Scientist: Which surface of the target does the binder cover? The target is a sulfurtransferase from a Planctomycetaceae bacterium, and the binder is a nanobody.

Target sequence: MTKWKRLTSTAGIAVLVLLGSGCGQNRFQQEVETEKVAVKLARHMAEGEYEVISTAELKVLLEKKPEMVLVDAMPYEASFRKQHISGAVQFLFPKGTMETWDSGETAGKSEEEYEALLGEDKDKLVVVYCGFTACGRSHNAALWARRKGYKNVKRYPGGIYAWKGMGLPTVAAE

Starting nanobody: EVQLVESGGGLVQAGGSLRLSCVASGISIEDSAIAWYRQPPGNERDWVATIYGVIRLYADSVKGRFTVSRDNAKNTLYLQMNSLEPEDTATYYCWDEDDDIWGQGTLVTVSS

Backbone model:
Amino acid sequence: MTKWKRLTSTAGIAVLVLLGSGCGQNRFQQEVETEKVAVKLARHMAEGEYEVISTAELKVLLEKKPEMVLVDAMPYEASFRKQHISGAVQFLFPKGTMETWDSGETAGKSEEEYEALLGEDKDKLVVVYCGFTACGRSHNAALWARRKGYKNVKRYPGGIYAWKGMGLPTVAAE
Amino acid sequence: EVQLVESGGGLVQAGGSLRLSCVASGISIEDSAIAWYRQPPGNERDWVATIYGVIRLYADSVKGRFTVSRDNAKNTLYLQMNSLEPEDTATYYCWDEDDDIWGQGTLVTVSS
């Protein structure tokens, strides 16, 4: 809990500035960081021409069991094997935007292997996610699904962290 | 290739302060979930703090004394440690959670 009045007192601020940055971040400075995350997401949505969904929306969607592919863009050994959303298939993407396909960033896998994972029906729902909202891996998963012609692509920005934050279960790979 | 390199450890008297650095390469710390852990002599690693997005989390034992921050231009994570106690003596590691990559650690010794 952040008490913004206590963090911004004039006398306390002067002393805390001398002690370094650890004491000086107030709710107004935190809003600048929140703005950076939000603006980056909005720009990614425009670049990738995909929609986004919330944790609550994804939960409802999965309960209806529509024909869809759910992609976990996290590393296999470090993340997917240990925890993922039930029914997800794994395909690694890098955190930074992958403007051209680089198999060195996708665990040696090709565009064609990603397309094969997603399947032949370009009209089916594709939902992609990674770890948390600031993580860029799922932007790449969504961007490249759109580039390969999939028409109904949604990114779940909250990822594993928000999923667990709502108390929803994860599974491990066998 | 992801690498994390900690520095800034050393000997400090109780009540003192120290700032640790964790320099990352092969990833962007701005887009990552990075944690500080510490391993006291002869003990298991204990979680200290985590930073991701706008979120900064701390173990109860360090709240109010330790602060995480990052400098995205230098791709560096910091741990500012104030009001150090002998119980803070440990090797401090940074950890990239989603790649499961650890740094080599930096030793902090707090003398009474």

Colleague: It covers helices and loops bearing the basic residues K40, K82, K95 and R137 and the aromatics F132 and Y161. Numbering is sequential along each chain, without an antibody scheme. All structures and outcomes here are computed, with no experiment behind them. Each trial is compared with the reference, the best design so far.

Scientist: What happens with E97->L/D100->F in the nanobody's CDR3?

Colleague: The calculation strongly disfavors it. E97 hydrogen-bonds to target Y161, and D100 forms a salt bridge with target K82. The hydrophobic replacements can do neither, and no reliable binding arrangement emerges.

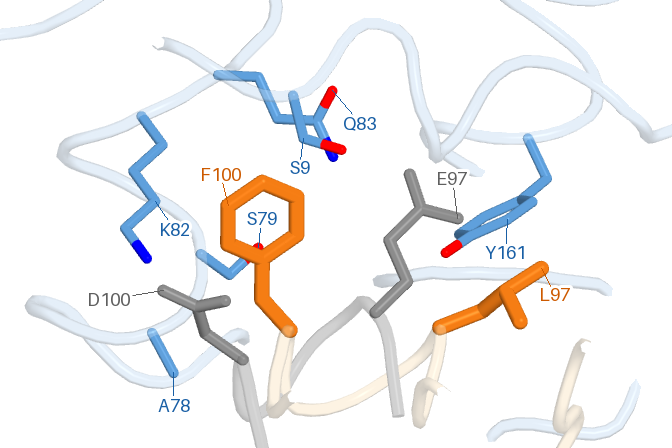
E97->L/D100->F near target K82 and Y161, with old side chains gray, new ones orange and target residues blue. The close-ups each come from a single predicted structure, whose polar contacts are dashed; the discussion ignores those that don't recur across predictions.

Scientist: And D31->L/D98->E, in CDR1 and CDR3?

Colleague: That is favored and becomes the reference. L31 gives up the salt bridge to target K40 but still rests against K95. The longer E98 keeps its pairing with target K95 and R137 and also reaches F132. The binder shifts, and its R56 gains a hydrogen bond to target Q25. Neither edit can be credited alone.

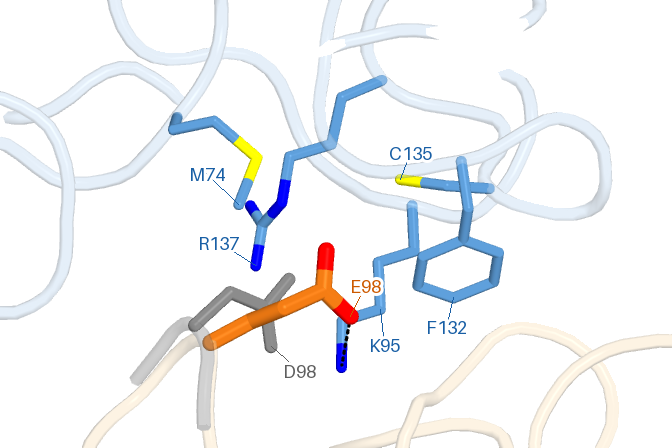
D98->E beside target M74, K95, F132 and R137.

Scientist: What about L57->F in CDR2?

Colleague: It is disfavored. Neither side chain has lasting contact with the target, so the contacts don't explain why.

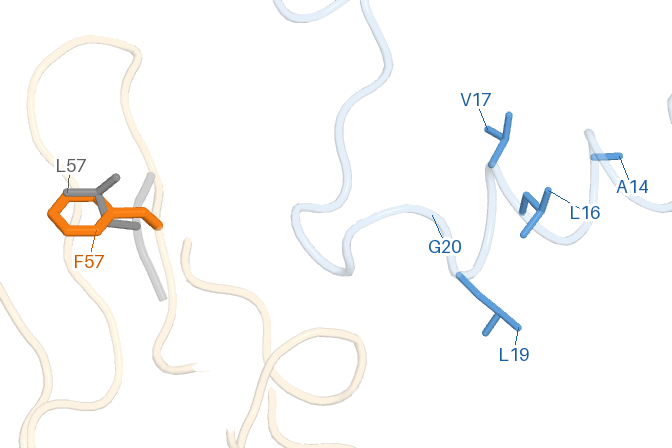
L57->F with target L16, V17 and L19.

Scientist: How does S32->T/L57->D/E97->L/D100->E fare, across all three CDRs?

Colleague: It is heavily disfavored, and the binder cannot be placed reliably. The edits alter side chains that engage target K95, Y161 and K82. E97->L again features in a large setback, but never alone.

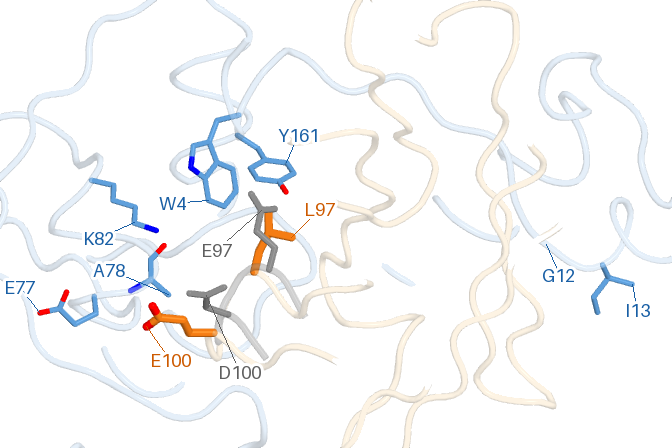
E97->L/D100->E near target A78, K82 and Y161.

Scientist: And I29->L/L31->E/L57->E/E98->D?

Colleague: The calculation has no real preference, so the reference stays. In CDR1, E31 pairs with target K40 and hydrogen-bonds to the backbone of target G96 and G136. But the binder shifts, D98 loses target F132 and D100 loses target K82, so gains and losses may cancel. Binder positions 29 and 57 remain outside the interface.

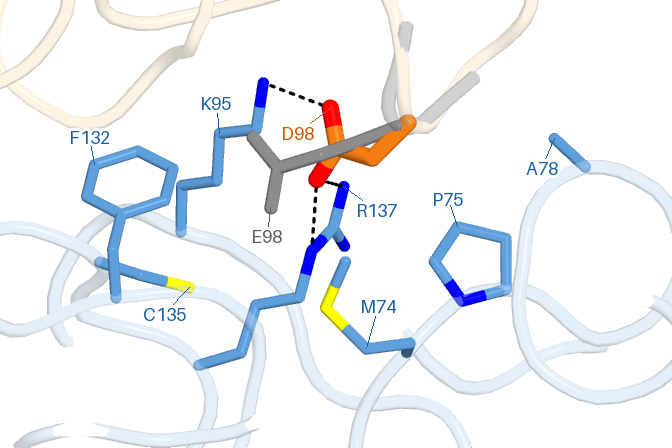
E98->D among target M74, K95, F132 and R137.

Scientist: What comes of A33->T/A59->F, in CDR1 and CDR2?

Colleague: The pair is strongly disfavored. Binder A33 sits against target F132 and Y161, whereas threonine hydrogen-bonds to Y161 but loses F132. Binder position 59 makes no lasting contact either way. The binder moves and loses its contacts with target T34 and Q25, perhaps because threonine crowds the rings.

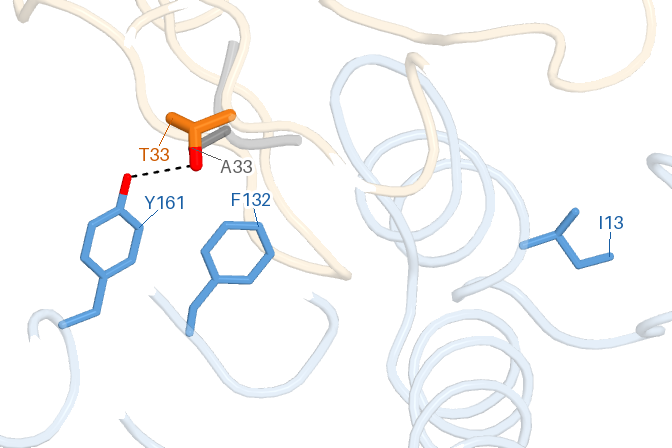
A33->T beside target F132 and Y161.

Scientist: Suppose we take L31->F/T50->S/Y58->D/D99->R?

Colleague: It is disfavored by a wide margin, with no dependable model of the complex. In CDR3, D99 pairs with target K95 and R137, which would repel an arginine. That is a plausible cause, though the CDR1 and CDR2 edits may contribute.

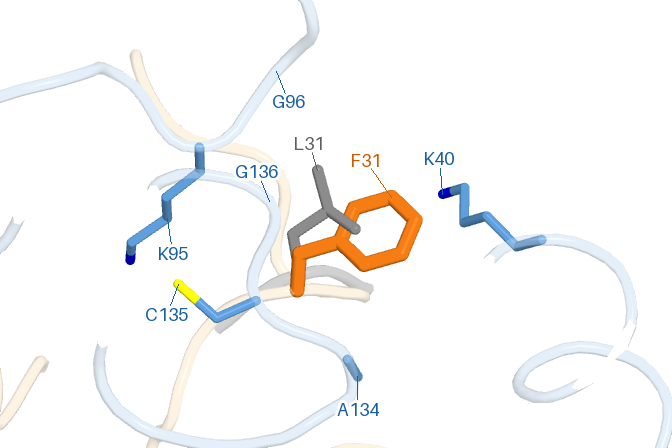
L31->F near target K40 and K95, with the variant overlaid on the earlier design's pose.

Scientist: And T50->I/Y58->R in CDR2?

Colleague: It comes out about even, and the reference stays. Binder position 50 remains outside the interface, while 58 goes from grazing target L19 to grazing G22.

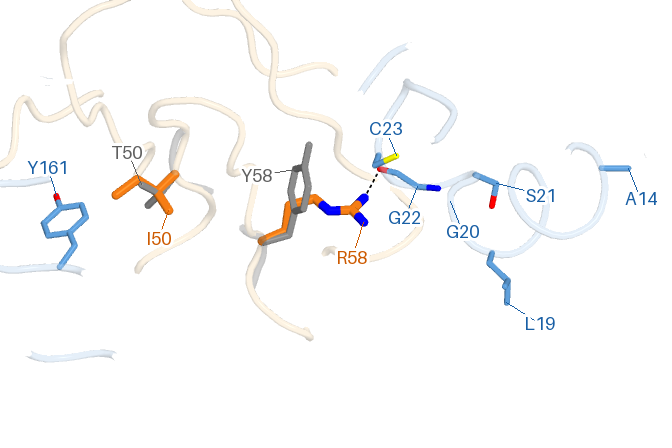
T50->I/Y58->R with target L19 and G22.

Scientist: What does V54->P do in that loop?

Colleague: The calculation favors it, making this the reference. Like valine, proline lies against E33 and T34 on a target helix, and binder R56 now also nestles against target Q25. Proline may steady the loop in a suitable shape.

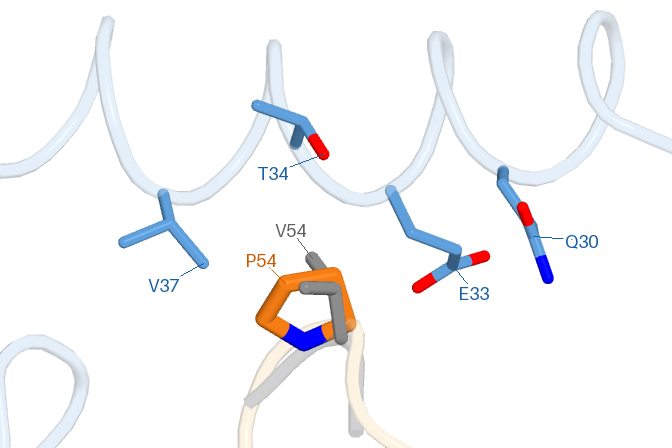
V54->P against target Q30, E33, T34 and V37.

Scientist: How about L31->E/R56->W?

Colleague: It is neither favored nor disfavored, so it isn't kept. E31 gains a salt bridge to target K40, while W56 leaves target Q25 to lean on target E33. Meanwhile, binder D96 and E98 lose salt bridges to K95 and R137 respectively, possibly offsetting the gain.

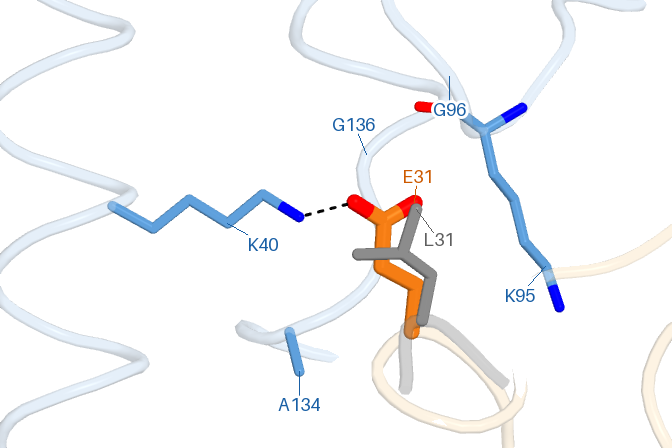
L31->E near target K40 and K95.

Scientist: And L31->H alone?

Colleague: It is strongly disfavored. Histidine keeps leucine's contact with target K95 and adds a hydrogen bond to K40, so the contacts don't account for the drop.

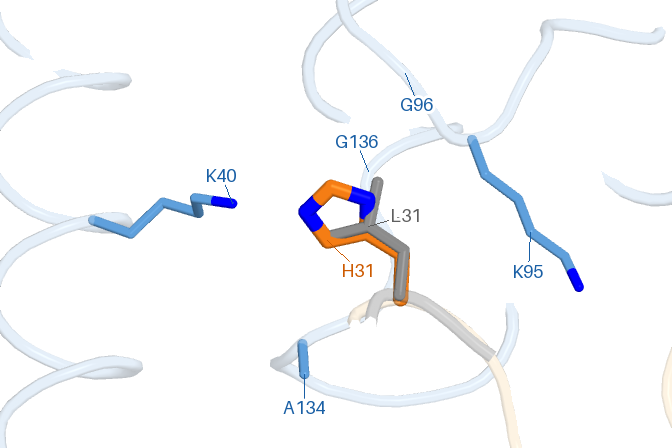
L31->H near target K40, K95 and G136.

Scientist: What about G53->R in CDR2?

Colleague: That one is disfavored. Glycine only brushes target V37 and A134. Arginine forms a salt bridge with target E33 but also presses against positively charged K36. Repulsion, or the loss of glycine's flexibility, may outweigh the new pairing.

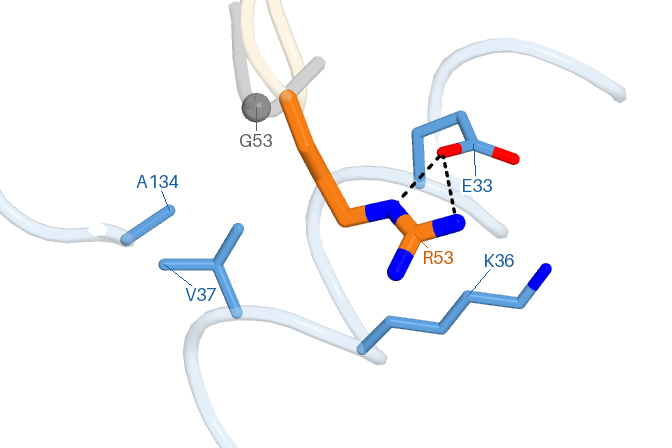
G53->R among target E33, K36 and V37.

Scientist: How does E30->M/P54->Q/R56->T/D99->P turn out?

Colleague: The calculation heavily disfavors it and finds no convincing placement. It removes the proline against the target helix, the arginine at target Q25 and the acid serving target K95 and R137, so blame cannot be assigned.

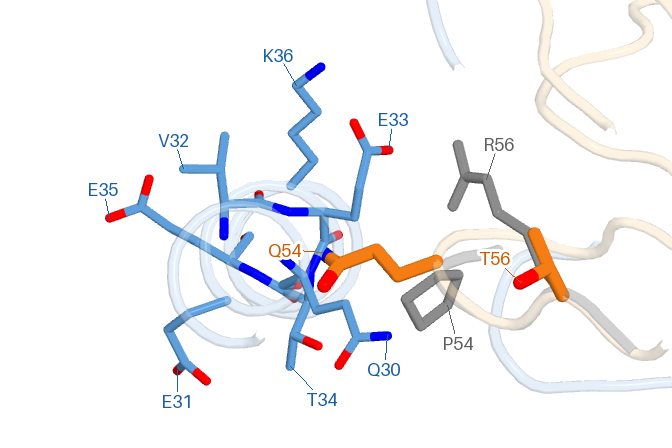
P54->Q/R56->T near target Q30, E33 and T34, with the variant overlaid on the earlier design's pose.

Scientist: And A33->V in CDR1?

Colleague: It is strongly disfavored. Valine touches target F132 but loses Y161, while binder R56 lets go of target Q25 and binder D96 of K95. Taken with the threonine trial, this suggests too little room for a branched side chain.

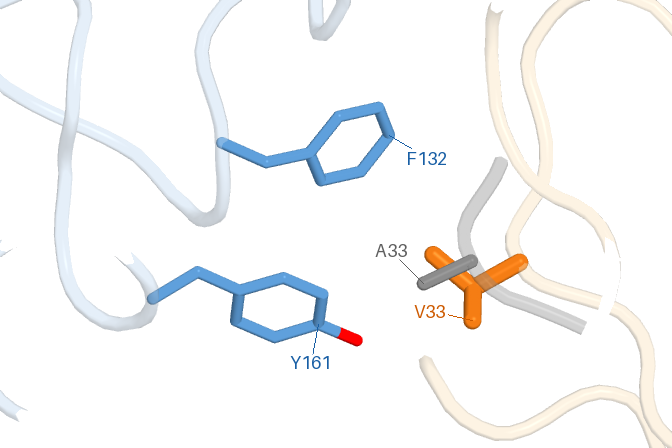
A33->V beside target F132 and Y161.

Scientist: What about D99->E in CDR3?

Colleague: The calculation disfavors it. Aspartate pairs with both target K95 and R137, but glutamate keeps only R137. The charge is unchanged, so length seems to matter.

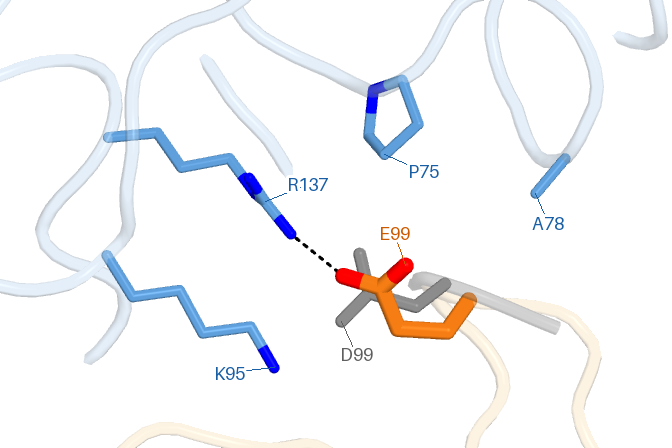
D99->E with target K95 and R137.

Scientist: And I27->D/L31->E/I55->V/E98->V?

Colleague: This set is favored and becomes the reference. In CDR1, D27 forms a salt bridge with target K95, which isoleucine only skimmed. E31 pairs with target K40 and hydrogen-bonds to the backbone of target G96 and G136. In CDR3, V98 gives up its salt bridges, retaining only contact with target M74. V55 stays outside the interface. The new acids may compensate for E98, but no edit is isolated, and earlier combinations containing L31->E only drew level.

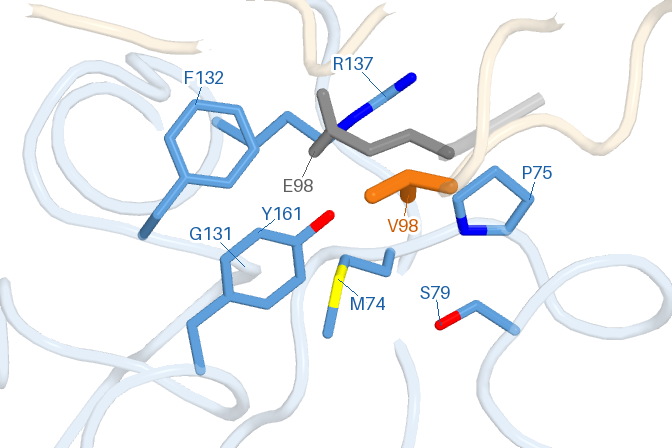
E98->V near target M74, F132 and R137.

Scientist: What does S32->V do in CDR1?

Colleague: It is disfavored by a large margin. Serine hydrogen-bonds to target K95, whereas valine merely touches it. Binder E30 also loses target K40, and E31 loses the target G96 backbone. Despite new contacts elsewhere, the small hydroxyl side chain appears important.

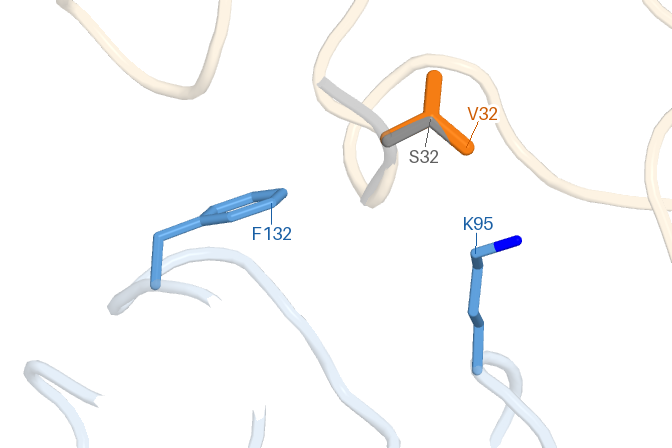
S32->V beside target K95 and F132.

Scientist: And D96->G in CDR3?

Colleague: The calculation strongly disfavors it. The salt bridge to target K95 disappears, and a new one between binder R70 and target E33 apparently cannot compensate. Glycine may also loosen the loop.

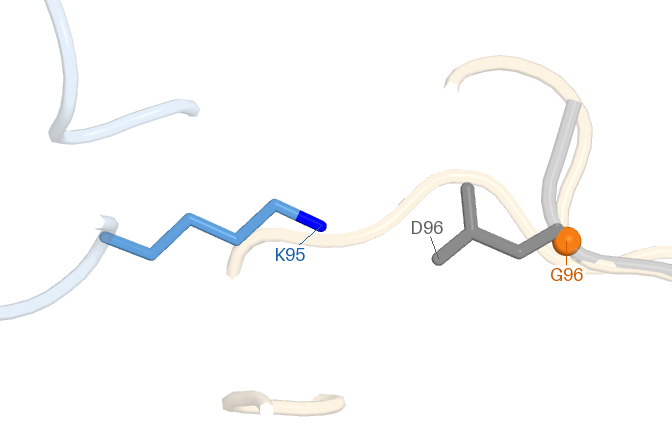
D96->G next to target K95.

Scientist: Which design is best overall?

Colleague: The one carrying I27->D/D31->E/V54->P/I55->V/D98->V relative to the start. It is strongly favored over the starting nanobody, with a confidently predicted interface.

Final nanobody: EVQLVESGGGLVQAGGSLRLSCVASGDSIEESAIAWYRQPPGNERDWVATIYGPVRLYADSVKGRFTVSRDNAKNTLYLQMNSLEPEDTATYYCWDEVDDIWGQGTLVTVSS

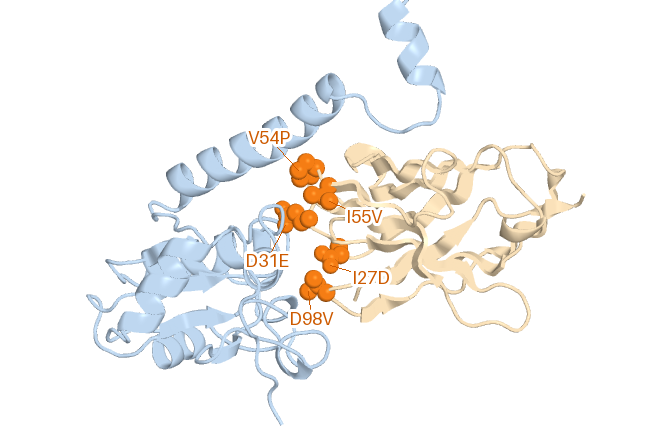
The final complex, with target pale blue, binder pale orange and side chains differing from the start as orange spheres.

Scientist: So what does this target want from a binder?

Colleague: The predictions favor well-placed acids facing its basic residues. Target K95 is central, engaged by binder D27, D96, D99 and the hydroxyl of S32. Binder D99 also serves R137, E30 and E31 meet K40, D100 meets K82, and E97 hydrogen-bonds to Y161, although several of these acids are changed only in combination.

They also favor a small alanine at binder position 33, which joins Y52 against target F132 and Y161, and proline at 54 against the target helix. Binder position 98 accepts an acid or, alongside the added CDR1 acids, valine.

The predictions argue against branching at binder positions 32 and 33, histidine at 31, arginine at 53, phenylalanine at 57, removing the acid at 96, and even lengthening the one at 99.